# Mutational analysis of a minibinder against a phage XkdN-like protein

The target was the phage XkdN-like protein from Bacillus.

Target sequence: MTELQKKQFASLDDLFGVNTDERVRGEVKVQTIDGQYLVLPMKSVDADEEQKIRKTSTTKVPQKKGMPPLEQMNEAKYNALMIAAATDETRTNIDWKSPELQKKVGAPVPNPEFVVPKILSLGGIVKATQYIVELSGLGQDSMEDEIESVKN

Starting binder sequence: SDDAYRYRFIVMLMGRLQQSQQSLRRAEEQAEENEDDEEESEELRAYMENLRQQMEMVIRMIRYLLEQL

All structures and effects on binding reported here came from computational prediction, and none was measured in the laboratory.

## The central interface and the target strands

With M12W introduced, the predicted affinity of the binder for the target held roughly steady. Binder Met12, in the first helix, had made no consistent contact, whereas the larger tryptophan reached target Val133 and Leu138. Elsewhere, the backbone hydrogen bond from binder Asn50 to target Gln72 disappeared. The added packing brought no clear benefit, and the starting design remained the parent sequence.

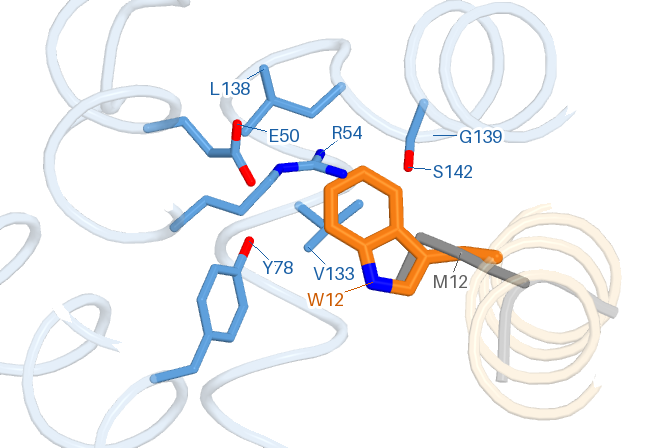
M12W near target Tyr78, Val133 and Leu138, with the old side chain in gray, the new one in orange and target residues in blue. Only one of the repeated predictions is pictured each time, with dashes for its possible hydrogen bonds; a bond that most other predictions lack is treated as absent in the text.

When it carried R16H/L51V/M57E, the binder was predicted to fall far short of the parent sequence. Binder Arg16, in the first helix, had lain against target Met73 and formed a salt bridge with Glu75. In the second helix, Leu51 had only grazed target Gln72, and Met57 target Glu75 and Leu122. The variant could not be placed reliably and was discarded. A shorter, mostly neutral histidine would probably forfeit the salt bridge, although the three mutations were not separated.

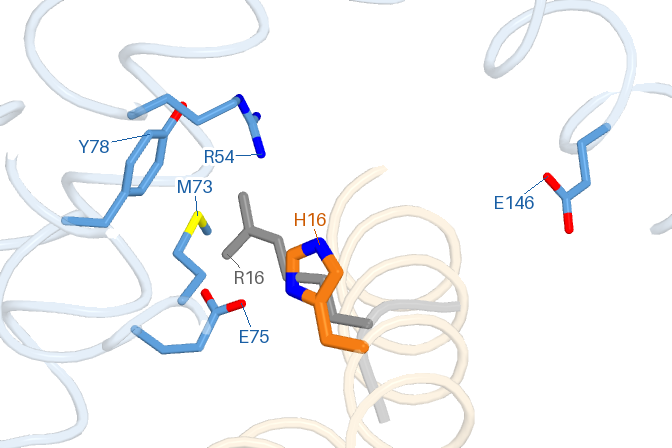
R16H, shown with target Met73, Glu75 and Tyr78.

Model output for M12W/Y47F/Y64F indicated improved binding, and this variant became the parent sequence. Binder Trp12 now touched target Tyr78 and Val133. In the second helix, Phe47 retained the tyrosine's packing against target strand residues Val61, Leu70, Glu71 and Gln72, while giving up a hydrogen bond to the Glu71 backbone. Binder Phe64, like the tyrosine before it, rested on target Gly123 and Val126.

Binder Arg8 also gained contact with target Gln140 and Met143, and Arg16 with target Tyr78, while Asn50 again lost its backbone hydrogen bond. Since M12W alone had changed little, the gain presumably required removing one or both hydroxyl groups, perhaps in combination with the tryptophan.

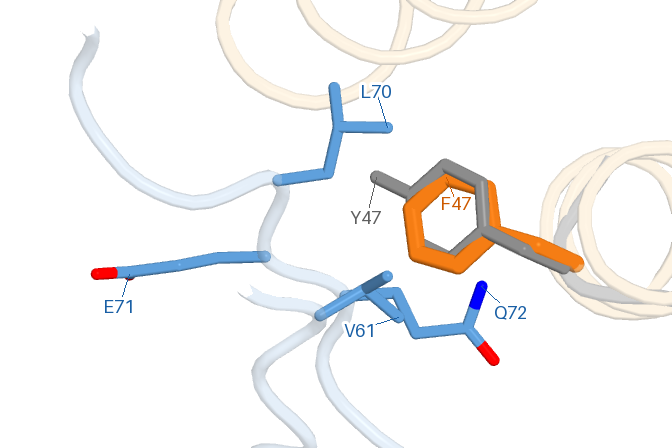
Y47F beside target Val61, Leu70, Glu71 and Gln72.

With N50M introduced into the second helix, computed affinity fell, and the mutation was not kept. In the parent sequence, the Asn50 side chain had both touched and hydrogen-bonded to target Gln72. Methionine preserved only the packing, and binder Arg8 lost contact with target Gln140 and Met143. A polar amide may be the better neighbour for this glutamine.

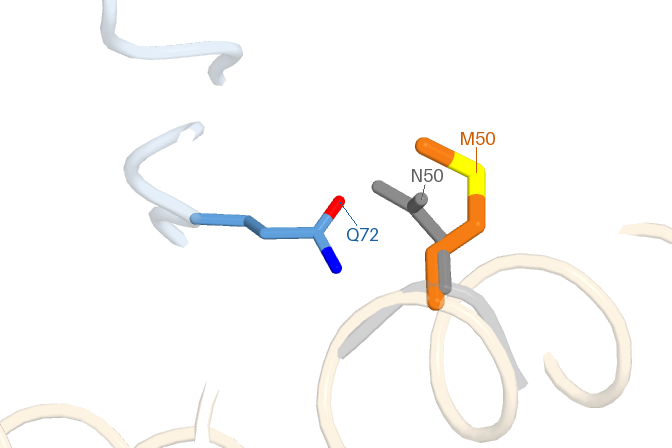
N50M next to target Gln72.

## Target Glu75 and the neighbouring strand and loop

As long as R16V was included, the binder was expected to underperform the parent sequence severely. Binder Arg16 had packed against target Met73 and Tyr78 and paired with Glu75, despite the like charge of target Arg54 nearby. With valine, no dependable binding arrangement emerged. This single mutation isolated the importance of Arg16, probably because a short, uncharged side chain supplies neither its reach nor its salt bridge.

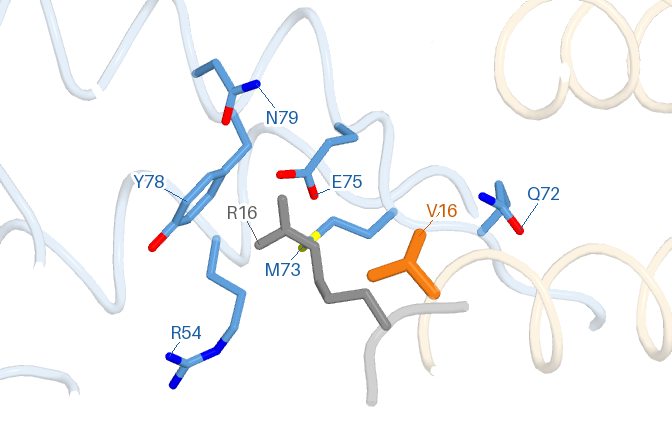
R16V among target Arg54, Met73, Glu75 and Tyr78.

For R16H/R26Y/R60I, the model returned greatly impaired binding. Besides replacing Arg16, this variant removed binder Arg26, which had hydrogen-bonded to the backbone of target loop residue Pro68 and lain against Pro68 and Leu70. Binder Arg60 had merely brushed target Leu122. The complex was too uncertain for new contacts to be assigned. Losing Arg16 may have been sufficient, so the other mutations could not be judged.

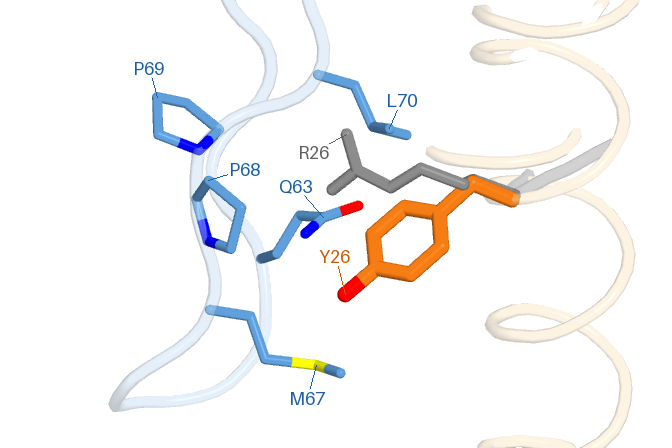
R26Y, shown with target Pro68, Pro69 and Leu70.

With R26H/F47L/M57L in place, modelled affinity declined. Binder His26 still touched target Leu70 but no longer engaged Pro68, and binder Leu47 retained only Val61 of the target strand residues. Binder Leu57 made firmer contact than methionine had, against target Glu75 and Ala76. Binder Arg8 exchanged its packing for a salt bridge with target Asp145, and Asn50 lost its hydrogen bond to target Gln72. The reduced coverage of strand and loop plausibly outweighed the additions.

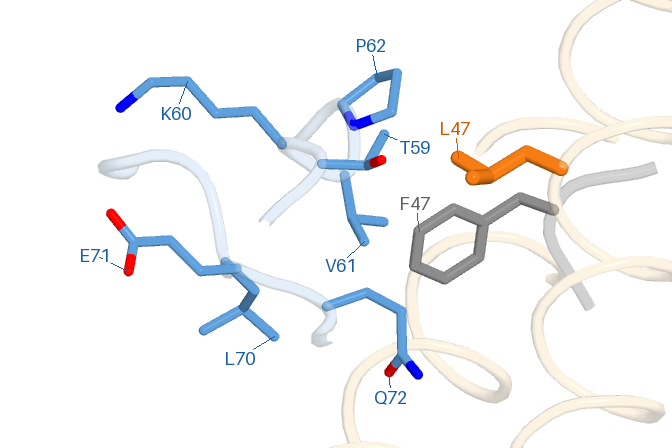
F47L alongside target Val61, Leu70, Glu71 and Gln72.

A binder containing R16V/L44Y/Q54Y was predicted to bind far more weakly than the parent sequence, which was again retained. Binder Gln54 had touched target Asn74 and hydrogen-bonded to the Glu75 backbone, whereas binder Leu44 had scarcely reached target Leu70. No reliable placement was found. Because R16V alone had done the same, the result revealed little about either tyrosine.

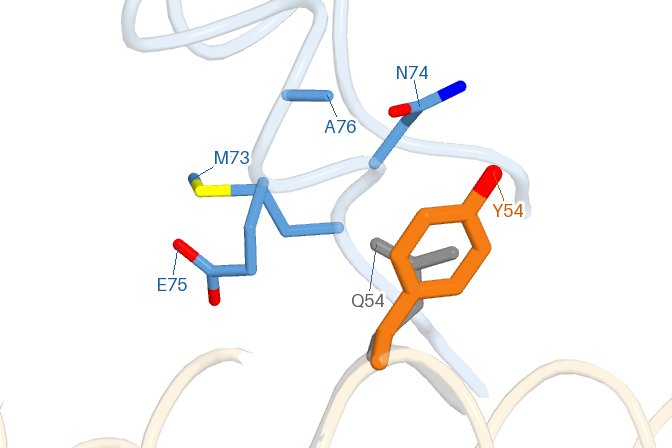
Q54Y near target Asn74 and Glu75, with the variant superimposed on the earlier design's pose.

The prediction for L51V alone was improved binding, and the mutation entered the parent sequence. Where binder Leu51 had only skimmed target Gln72, valine packed against it. That glutamine also gained a hydrogen bond from binder Ser20 and contact with binder Gln54, while binder Glu43 met target Val61. In exchange, target Gln72 lost its interactions with binder Asn50 and the Phe47 backbone.

The smaller, branched side chain may have let the glutamine settle differently between the helices, making the Asn50 bond dispensable. Any such benefit had been hidden in R16H/L51V/M57E.

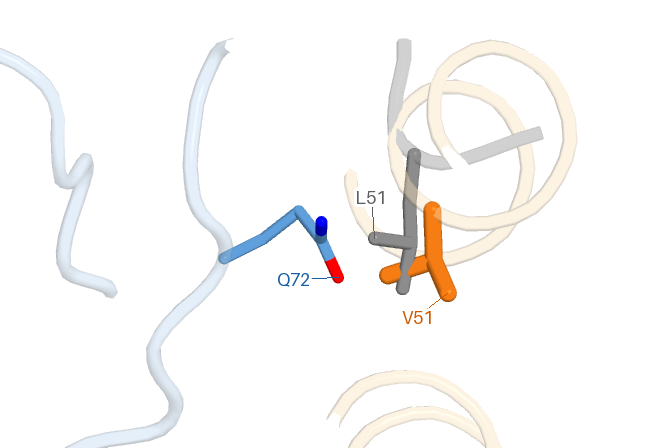
L51V next to target Gln72.

## The two ends of the interface

With F9K/E43F/V58E introduced, predicted affinity dropped steeply. Binder Phe9 had rested on Thr129, Gln130 and Val133 of a target helix, Glu43 on target Val61, and Val58 on target Glu75. The variant had no well-defined position on the target and was set aside. A charge in place of the Phe9 ring, or a carboxylate facing target Glu75, could have been responsible, but neither was tested alone.

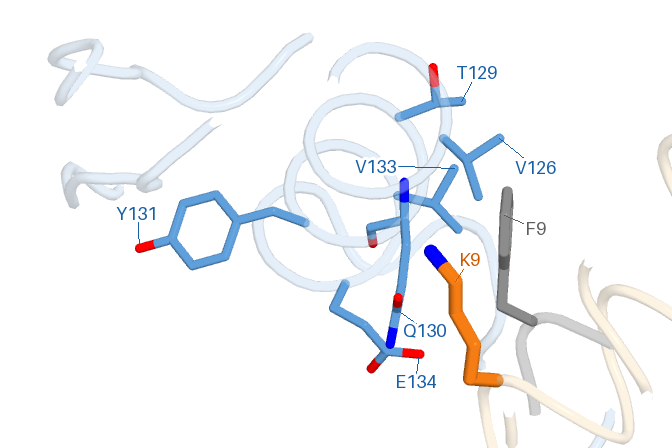
F9K near target Thr129, Gln130 and Val133, with the variant overlaid on the earlier design's pose.

When Y5K/N34W/F47I was included, the binder was expected to trail the parent sequence by a wide margin. Binder Lys5 kept the tyrosine's contact with target Glu134. At the other end of the first helix, Asn34 had grazed target Lys65, whereas Trp34 lay against target Lys64, which also paired with binder Glu33. Binder Met57 gained contact with target Leu122. However, binder Ile47 touched only target Val61, which Glu43 no longer reached. As with leucine, losing the broad ring at position 47 was a likely, though unisolated, cause.

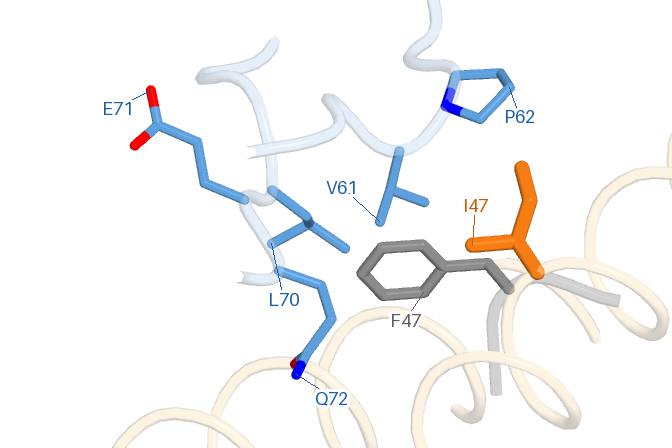
F47I, shown with target Val61, Leu70, Glu71 and Gln72.

Model output for R8K showed essentially unaltered binding, and the parent sequence stood. Binder Arg8, in the first helix, had by then formed a salt bridge with target Glu134. Lysine made only glancing contact with target Gly139 and Asp141, while binder Gln54 gained contact with target Met73. The arginine's partners had shifted between variants, consistent with a modest contribution from any one pairing.

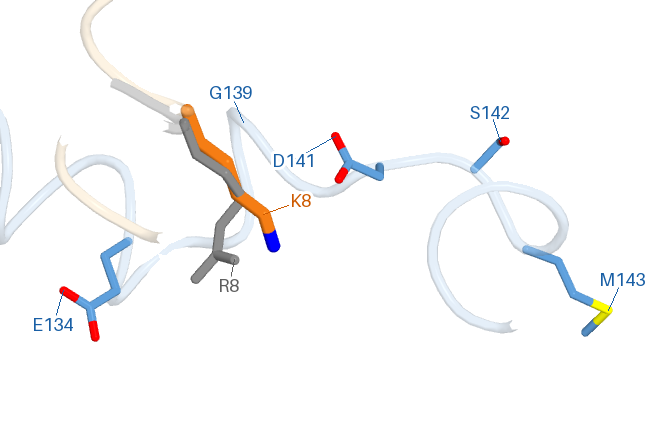
R8K among target Glu134, Gly139 and Asp141.

With F9L introduced, computed affinity fell sharply, so phenylalanine was retained. Binder Leu9 still touched target Gln130, but contacted target Val126 in place of Thr129 and Val133. Since leucine is also nonpolar, hydrophobicity alone appeared insufficient. This stretch of target helix probably suited the length and flat face of the aromatic ring.

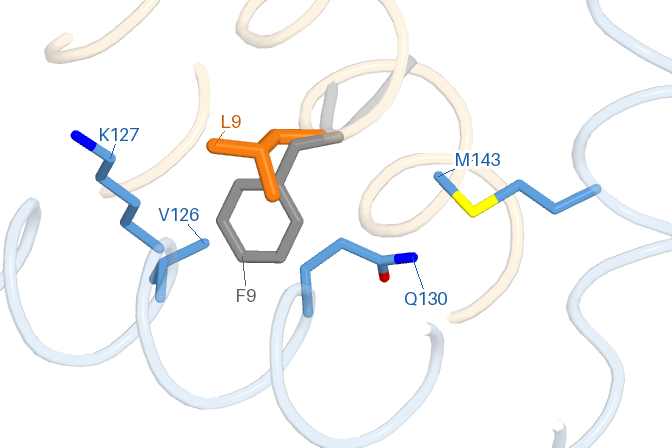
F9L near target Val126 and Gln130, with the old binder superimposed on the new pose.

Carrying R26M/F47E/F64L, the binder was predicted to underperform the parent sequence greatly. Binder Met26 touched target Met67 and Leu70 but lacked the arginine's hydrogen bonds to the Pro68 and Pro69 backbone. Binder Glu47 kept only target Val61, and Leu64 moved from target Gly123 and Val126 to Leu122. Elsewhere, binder Asn34 hydrogen-bonded to target Lys64, Met57 reached target Leu122, and Glu43 left target Val61. All three mutations removed established interactions, so the cost could not be assigned to one.

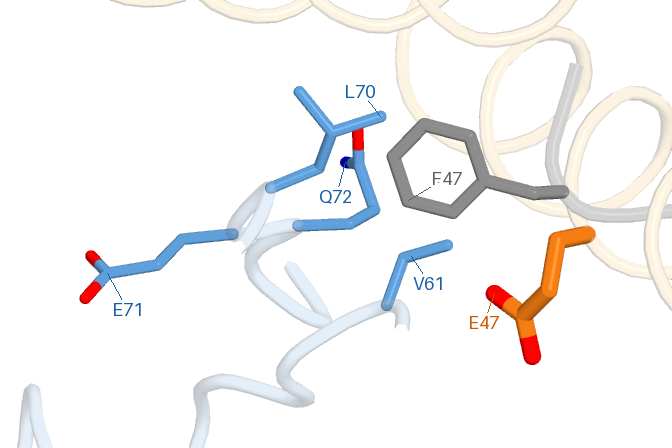
F47E beside target Val61, Leu70, Glu71 and Gln72.

For Y5K alone, the model indicated improved binding, and this variant became the parent sequence. Both tyrosine and lysine, near the start of the binder's first helix, packed against target Glu134, so the contacts did not explain the gain. A positive charge may have complemented this acidic region, although no salt bridge from Lys5 was seen. The result suggested that the loss with Y5K/N34W/F47I had arisen from its other mutations.

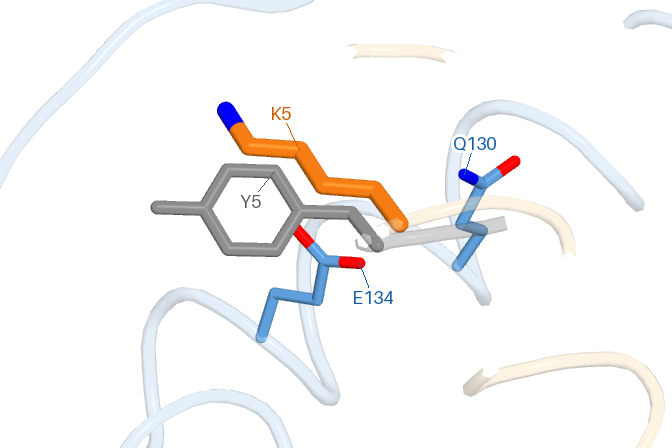
Y5K, shown with target Gln130 and Glu134.

With R16E/L44V/V58E introduced, predicted affinity fell drastically, and the variant was rejected. Binder Arg16 had by then added a hydrogen bond to target Tyr78 to its packing and salt bridge. Binder Val58 had lain against target Glu75, and Leu44 had lightly touched target Gln63 and Leu70. No credible complex was obtained. Two new carboxylates near target Glu75 probably replaced attraction with repulsion, although losing Arg16 might have sufficed.

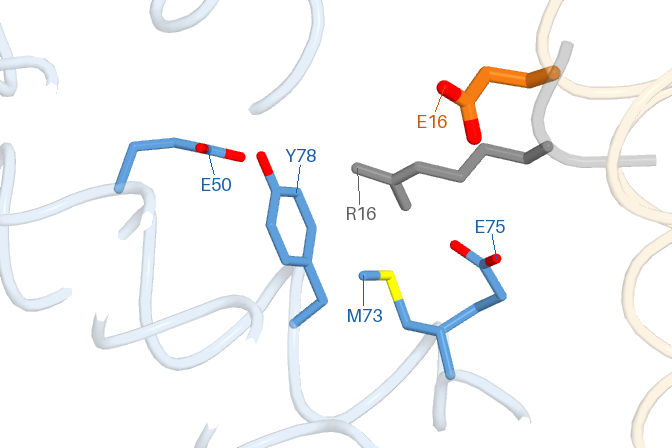
R16E near target Met73, Glu75 and Tyr78, with the variant overlaid on the earlier design's pose.

## The interface as a whole

The best design carried Y5K/M12W/Y47F/L51V/Y64F. Its interface was modelled with confidence, and it was predicted to bind far better than the starting design.

Final binder sequence: SDDAKRYRFIVWLMGRLQQSQQSLRRAEEQAEENEDDEEESEELRAFMENVRQQMEMVIRMIRFLLEQL

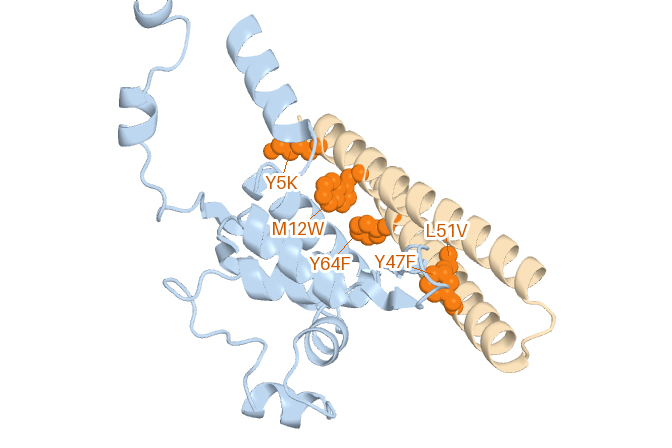
The whole final complex, with the target in pale blue, the binder in pale orange and side chains differing from the start as orange spheres.

The predictions most clearly favored two binder side chains: arginine at position 16, engaging target Met73, Glu75 and Tyr78, and phenylalanine at position 9, against target Thr129, Gln130 and Val133. Evidence from combined mutations also supported an aromatic ring at position 47 across the target strands and, more tentatively, arginine at position 26 to bond with the target loop backbone.

Around these anchors, the predictions preferred a compact valine at binder position 51 and asparagine over methionine at position 50, both near target Gln72, together with lysine at position 5 beside target Glu134. Binder Trp12 and Phe64 supplied nonpolar packing without a demonstrated individual benefit, and position 8 tolerated lysine. The changes to avoid were replacing Arg16, exchanging the rings at positions 9 and 47 for aliphatic or charged side chains and, probably, placing acidic residues opposite target Glu75.